# Design review: a nanobody against a bacterial UPF0033 domain

The site on this bacterial UPF0033 domain-containing protein posed a problem of mixed chemistry. Its largely helical surface set nonpolar side chains beside arginine, lysine and glutamate, so a binder had to cover the former without stranding charges away from water. All structures and binding verdicts here came from computation, not measurement.

Target sequence: MAETVDARGLSCPQPVINAHKKMKETGSGTFEVLVDTATSRDNVTRMATREGWNAEVREEGEDILLVLKK

Starting nanobody (VHH): QVQLQESGGGLVQAGGSLRLSCAVSGIDASDYFIYWYRQAPGKQRELVAIILSDGLIMYADSAKGRFTISRDNTKNTVYLQMDNLKPEDTAVYYCNADSLSDEYWGQGTQVTVSS

Co-folded model of the target and the binder:
Amino acid sequence: MAETVDARGLSCPQPVINAHKKMKETGSGTFEVLVDTATSRDNVTRMATREGWNAEVREEGEDILLVLKK
Amino acid sequence: QVQLQESGGGLVQAGGSLRLSCAVSGIDASDYFIYWYRQAPGKQRELVAIILSDGLIMYADSAKGRFTISRDNTKNTVYLQMDNLKPEDTAVYYCNADSLSDEYWGQGTQVTVSS
């Protein structure tokens, strides 16, 4: 069961902070981040890639789901 | 031994400017996410700005347009330039270095903005 970090409605840069914290707690594996802006999508993706995680983007209606995997 | 040392705080009149420094030793600041936080008496610590290890910069809404974070890798130092200061910016400002494996805090520098 993949865990989801819900970062919708959060002000920049809180989605990036929350995703980074989850990466630190998880170490390796798969989790999801739910965001609601293209800016959050891009920033979380850039951060994750820099930290050696893969990021897959999925559209969820008006929301954006990021699947982070290492 | 890892040390984060903030400096550059002080008393300034509203509308004025200060430049804070976070001198980093024992680690390479460019390998870390460097945060500036602030905490006013009786309030929760709040984020001001981040610079990521790859150089991506982000600001809290309260700081946008007035504060600028930067990093000088040759001096292993991160800066926070604060312009158009307001009394509500009065707080102790902390730098924090965070990575997937480590986290370090400075002791803070006081910023006081008089009206």

Residues were numbered sequentially along each chain, not by an antibody scheme. Every substitution was made in the nanobody, on the best design so far, called the incumbent.

## 1. D28S and L52D

Asp28 in CDR1 had no steady contact, while Leu52 in CDR2 rested on target Met47. Judged against the starting design, the pair diminished predicted binding. No reliable pose emerged. A carboxylate beside methionine was a plausible cost, although the substitutions were not separated.

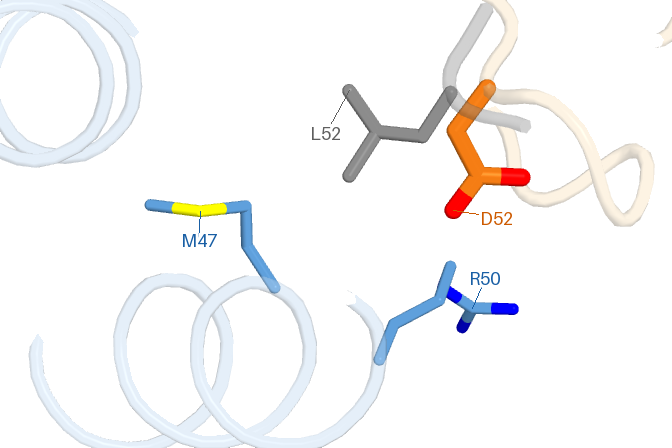
L52D beside target Met47 and Arg50, with the old side chain gray, the new one orange and target residues blue. Here and below, any dashes link polar atoms that lie close in one sampled model; the text counts only contacts that most of the models share.

## 2. S99V

Ser99 in CDR3 made a backbone hydrogen bond to target Lys24. Valine sharply reduced predicted binding and left the pose uncertain. Since the bond involved backbone, the branched side chain may have acted by distorting or crowding the loop.

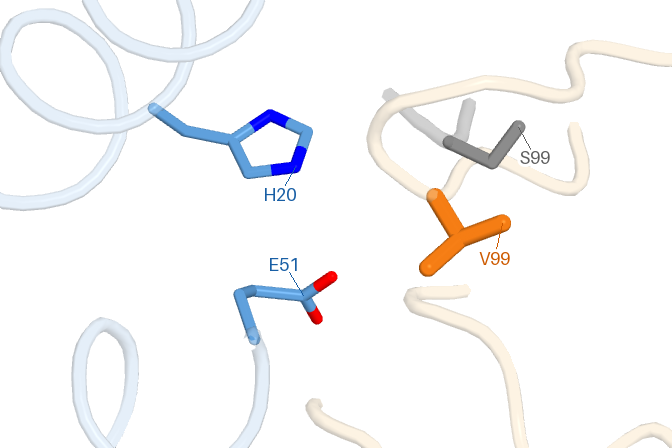
S99V with target His20 and Glu51.

## 3. S53N and M58F

In CDR2, Ser53 grazed target Arg50 and Glu51, and Met58 lay against target Cys12, Pro13, Val16 and Asn43. In this variant the modelled interaction was strengthened, and it became the incumbent.

Asn53 hydrogen-bonded to Arg50 and Glu51, including a backbone bond to Arg50, while Phe58 covered Cys12 and Pro13. Packing was lost between Phe33 and target Glu51, Leu52 and target Met47, and Leu56 and target Arg46. The amide's reach or the ring's flat face could have outweighed those losses, but neither was tested alone.

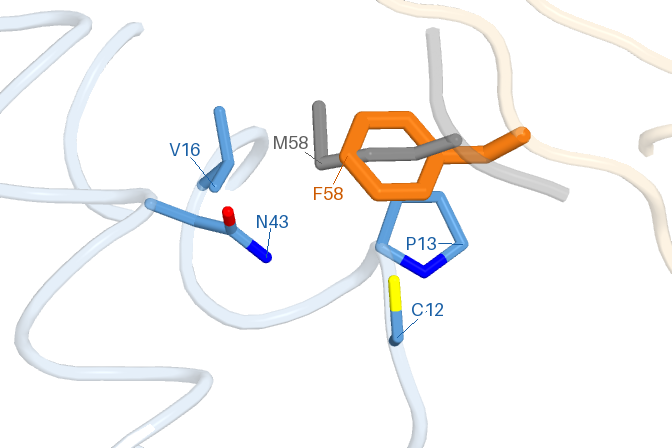
M58F with target Cys12, Pro13, Val16 and Asn43.

## 4. I50L

Ile50 in CDR2 packed against target Pro13 and Ile17. The leucine variant was predicted to be the stronger binder and was carried forward. Its partners were unchanged, so moving the side-chain branch outward perhaps just fitted this nonpolar patch better.

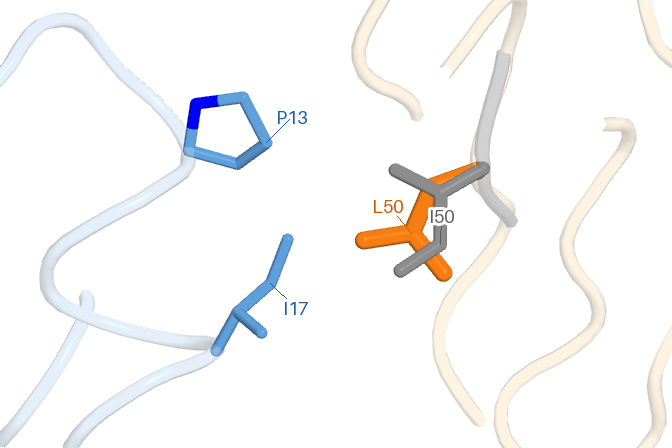
I50L with target Pro13 and Ile17.

## 5. D54N

Asp54 in CDR2 lay against target Arg50, its initial salt bridge to target Arg46 no longer evident. The prediction classed D54N as strongly affinity-reducing. Asn54 kept the Arg50 contact, so packing did not explain the drop. Removing a negative charge near two arginines was the likelier cause.

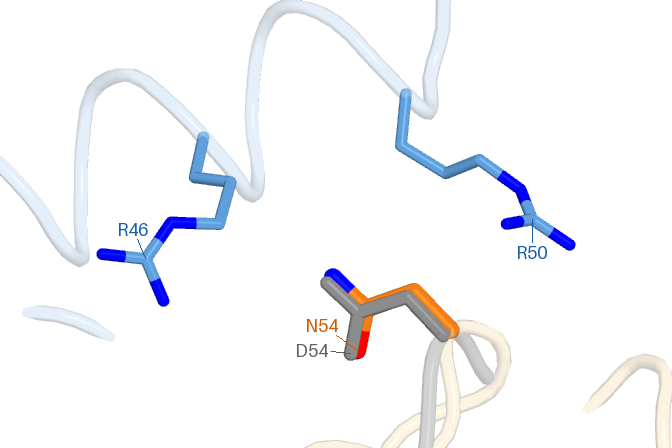
D54N with target Arg46 and Arg50.

## 6. L56D and D98N

Leu56 in CDR2 only brushed target Asn43 and Arg46, and Asp98 in CDR3 formed a salt bridge with target Lys24. Relative to the incumbent, the pair conferred weaker predicted binding. Asp56 gained a salt bridge to Arg46, but Asn98 held Lys24 by only a hydrogen bond, and Asn53 lost its backbone bond to target Arg50. Either substitution could have been responsible.

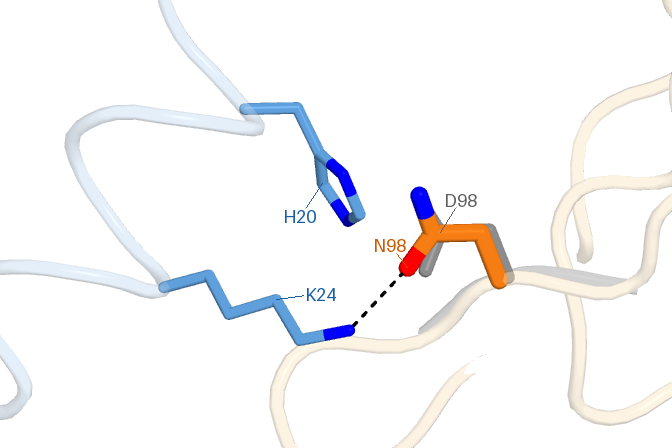
D98N with target His20 and Lys24.

## 7. Y35S and L100A

Tyr35 in CDR1 leaned on target Ile17, and Leu100 in CDR3 nestled among target His20, Met23, Lys24 and Glu51. Together the substitutions cut predicted binding severely, and no dependable pose remained. Shrinking both side chains probably removed too much packing surface.

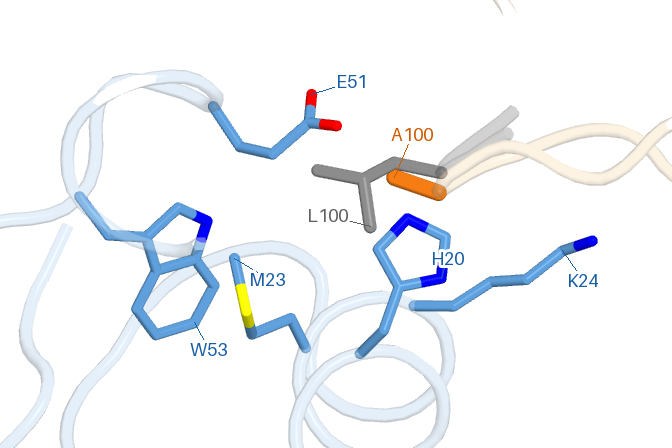
L100A, laid onto the earlier design's pose, with target His20, Met23, Lys24, Glu51 and Trp53.

## 8. D28S and F33L

In CDR1, Asp28 had no lasting partner, whereas Phe33 covered target His20 and Met47. The computed interaction was weakened in this variant. Ser28 also found no partner, and Leu33 reached only His20. Leu56 regained target Arg46, while Asn53 lost its backbone bond to target Arg50. The missing ring was the likelier culprit, though it was not isolated.

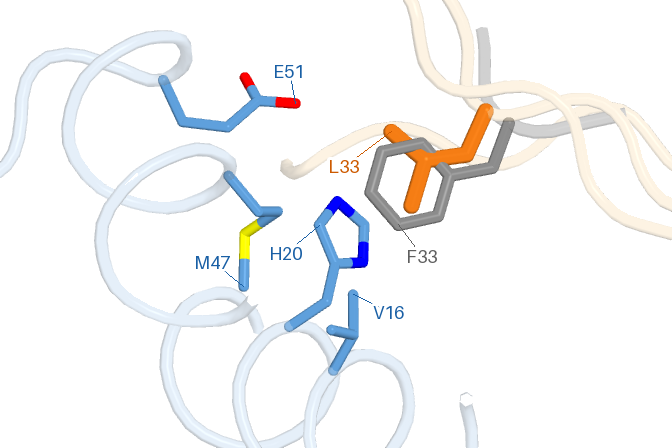
F33L with target Val16, His20, Met47 and Glu51.

## 9. L56D

Leu56, in light contact with target Asn43 and Arg46, was now replaced alone. The variant was expected to bind more weakly than the incumbent, even though Asp56 formed a salt bridge with Arg46. Placing a second carboxylate close to Asp54 may have cost more in repulsion and lost hydration than the bridge repaid.

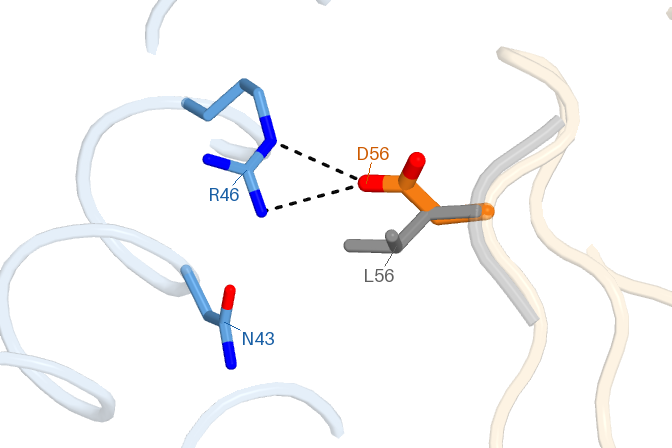
L56D with target Asn43 and Arg46.

## 10. L52I

Leu52 in CDR2 by now only skimmed target Val16. L52I fell in the strongly affinity-reducing class of predictions. Ile52 made marginal contact with target Met47, and Leu50 came off target Pro13. Branching next to the backbone may have disturbed neighboring packing.

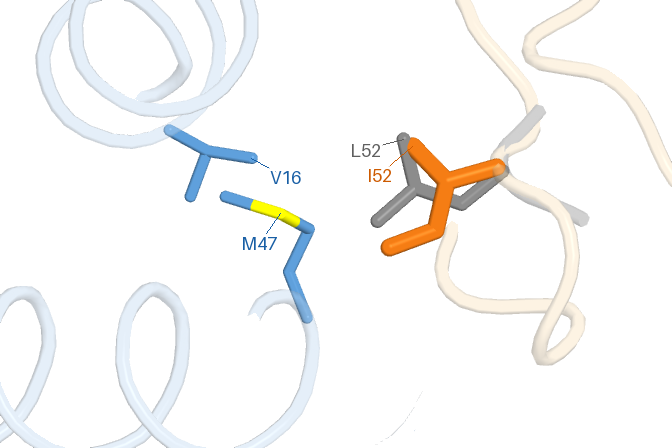
L52I with target Val16 and Met47.

## 11. F58R and L100P

Phe58 sat against target Cys12, Pro13 and Asn43, and Leu100 against target His20, Met23, Lys24 and Glu51. Compared with the incumbent, the pair greatly diminished predicted binding, and the model could not place the nanobody reliably. Arginine brought charge to a largely nonpolar patch and proline constrained the CDR3 backbone, so either might have sufficed.

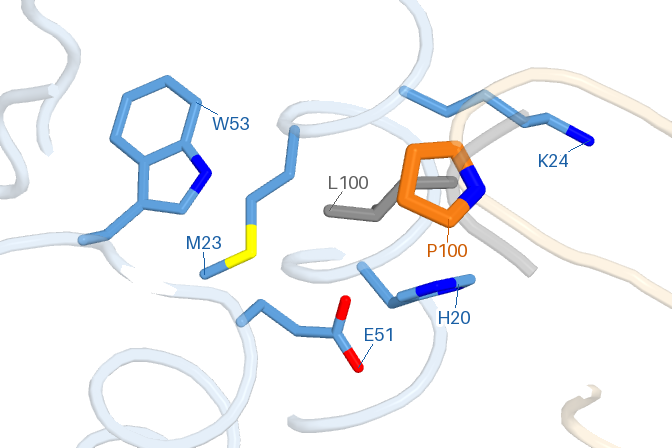
L100P with target His20, Met23, Lys24, Glu51 and Trp53.

## 12. Y35F and L100F

Tyr35 contacted target Ile17, while Leu100 occupied its site by target His20, Met23, Lys24 and Glu51. The two phenylalanines lowered predicted binding steeply, with no trustworthy pose. A ring may have been too bulky at position 100, but loss of the tyrosine hydroxyl could not be excluded.

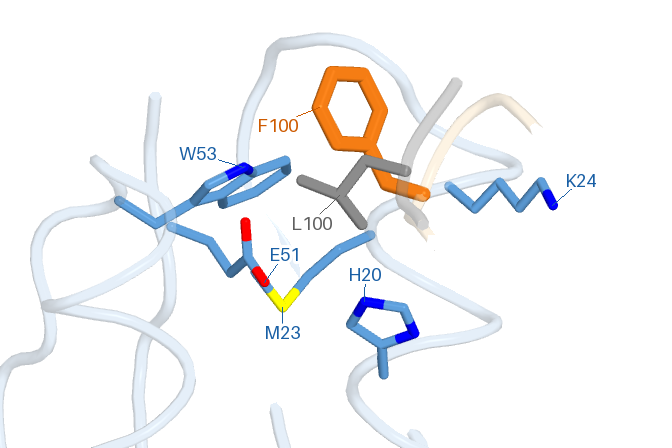
L100F, laid onto the earlier design's pose, with target His20, Met23, Lys24, Glu51 and Trp53.

## 13. N53T and L56F

Asn53 made a backbone hydrogen bond to target Arg50 and a hydrogen bond to target Glu51, and Leu56 lightly touched target Asn43 and Arg46. In this variant the predicted interaction weakened. Phe56 packed against Arg46, but Thr53 merely grazed Arg50 and Glu51. The lost hydrogen bonds plausibly outweighed the added packing.

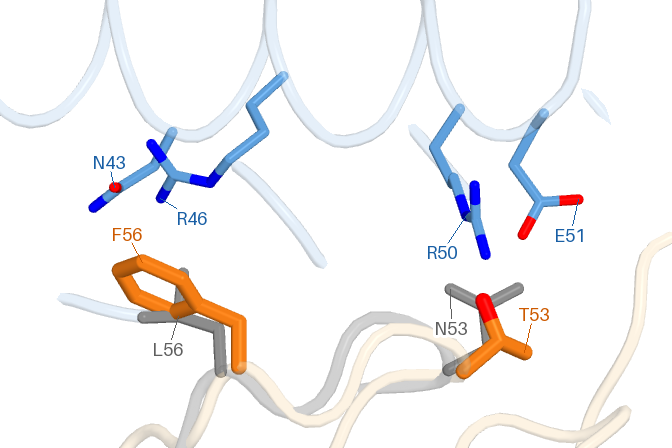
N53T and L56F with target Asn43, Arg46, Arg50 and Glu51.

## 14. Y35P

Tyr35, the partner of target Ile17, was changed alone. The variant was modelled as a much weaker binder. Pro35 made no steady contact, Leu100 left target Lys24, and Asn53 lost its backbone bond to target Arg50. New contacts from Leu56 to target Arg46 and Asp98 to target His20 did not compensate. Proline probably disrupted the strand as well as uncovering Ile17.

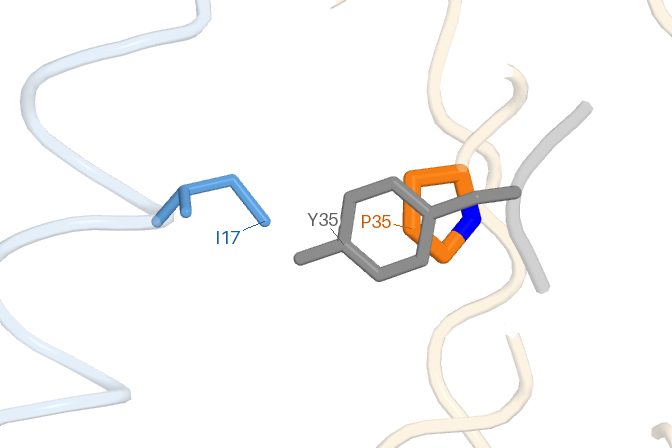
Y35P with target Ile17.

## 15. D54N and L56D

Asp54 rested on target Arg50, and Leu56 hardly reached target Asn43 and Arg46. The combination was predicted to be affinity-enhancing and became the incumbent, although each substitution had been unfavorable alone.

Asn54 stayed on Arg50, and Asp56 both packed against Arg46 and formed a salt bridge with it. Asp31 in CDR1 gained a salt bridge to Arg50, Leu52 returned to target Met47, and Asn53 traded its backbone bond to Arg50 for packing. The loop apparently preferred one acid across these two positions, best placed at 56. The single substitutions had left it with none or two.

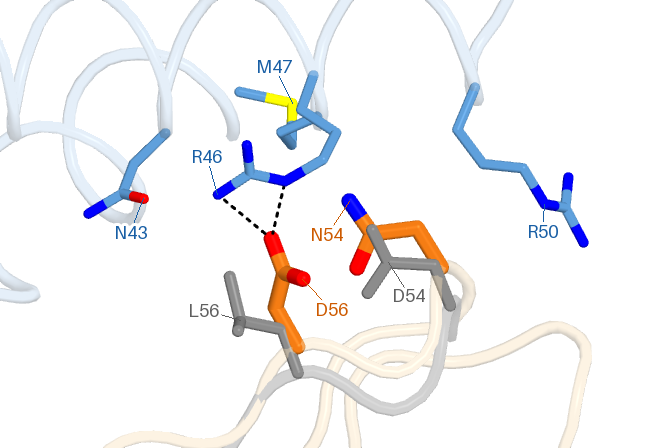
D54N and L56D with target Asn43, Arg46, Met47 and Arg50.

## 16. F33L and S99A

Phe33 spanned target His20 and Met47, and Ser99 made its backbone bond to target Lys24. Against the new incumbent, the pair conferred far poorer predicted binding and no settled pose. Both positions had featured in earlier losses. The ring's packing and the serine hydroxyl's possible role in shaping CDR3 may both have mattered.

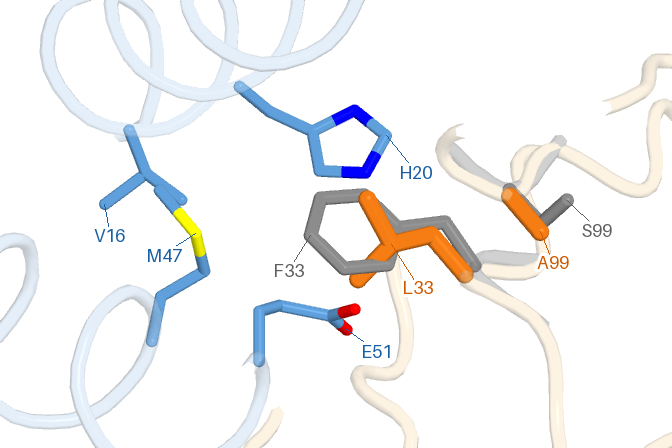
F33L and S99A with target Val16, His20, Met47 and Glu51.

## 17. D56G

Asp56 held target Arg46 through packing and a salt bridge. Glycine reduced computed binding drastically and made no steady contact. Asn53 recovered its backbone bond to target Arg50, but Asp31 lost its bridge to that arginine and Leu52 left target Met47. Positions 54 and 56 again lacked an acid, consistent with the loop needing one, although added flexibility may have contributed.

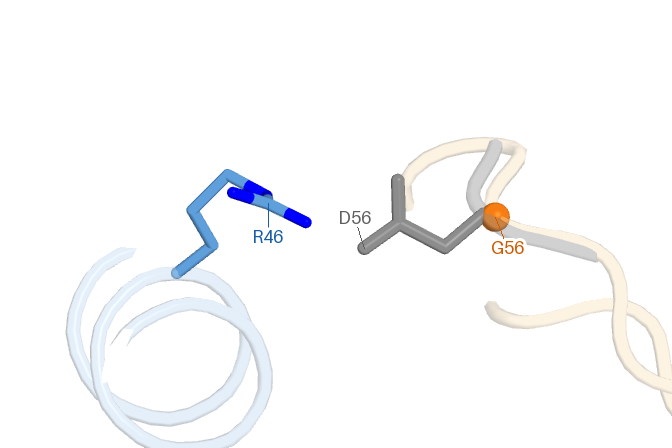
D56G with target Arg46.

## 18. S101D

Ser101 in CDR3 had only glancing contact with target Lys24. In this variant the predicted interaction was essentially preserved, and the incumbent was retained. Asp101 remained just as peripheral and formed no salt bridge, presumably staying in water.

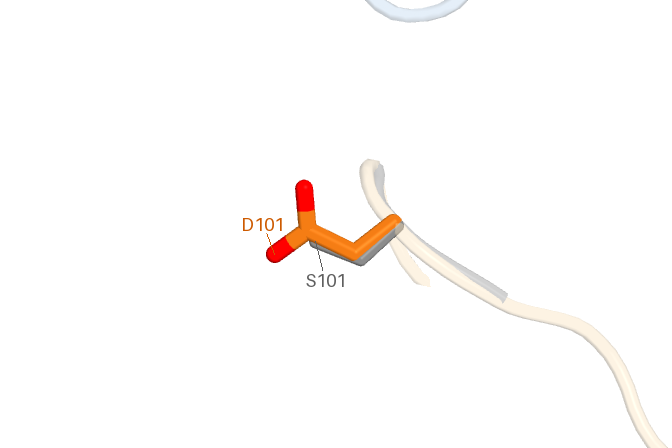
S101D, with no target residue close enough to be drawn.

## 19. N53E

Asn53 packed against target Arg50 and hydrogen-bonded to target Glu51. The glutamate variant was predicted to be much the weaker binder. Glu53 kept the Arg50 contact but put a negative charge beside Glu51, and the contacts from Asp31 to Arg50 and Leu52 to target Met47 disappeared. Repulsion had probably displaced the loop.

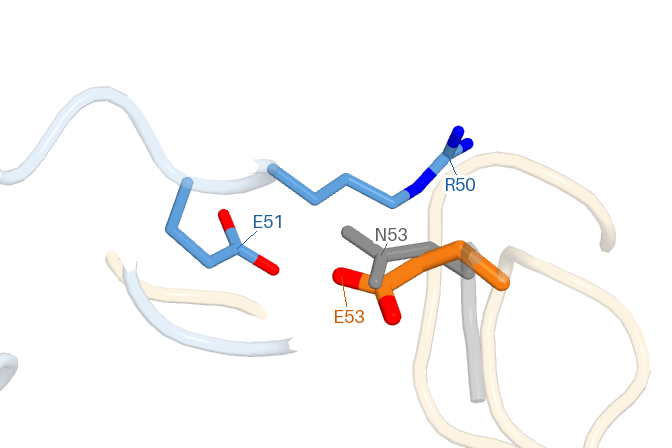
N53E with target Arg50 and Glu51.

## The best design and what the target favored

Variant 15 was the best overall, carrying I50L, S53N, D54N, L56D and M58F. Its modelled interface was confident, and its predicted binding was far better than that of the starting design.

Final sequence: QVQLQESGGGLVQAGGSLRLSCAVSGIDASDYFIYWYRQAPGKQRELVALILNNGDIFYADSAKGRFTISRDNTKNTVYLQMDNLKPEDTAVYYCNADSLSDEYWGQGTQVTVSS

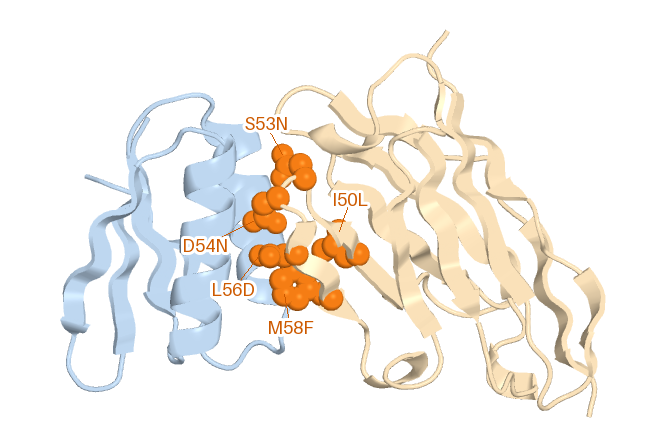
The final complex, with the target pale blue, the binder pale orange and side chains that differ from the start as orange spheres.

The predictions favored closely fitted nonpolar cover. Leu50, Phe58, Tyr35 and framework Leu47 covered the target's Cys12, Pro13 and Ile17 patch, while Phe33 and Leu52 met target Met47. Leucine outperformed isoleucine at both 50 and 52. Leu100 lay among target His20, Met23, Lys24 and Glu51, and every replacement fared badly, though always alongside another substitution.

Around that packing, the predictions favored precisely placed polar groups. Target Arg46 took Asp56, with neutral Asn54 nearby, target Arg50 took Asp31, and target Glu51 took the amide of Asn53. Target Lys24 was held by Asp98 and by backbone bonds from Ser99 and Asp102.

They disfavored an acid at 53, acids at both or neither of 54 and 56, proline at 35, valine at 99 and, less certainly, a smaller side chain at 33. Added charge at peripheral position 101 offered no predicted gain.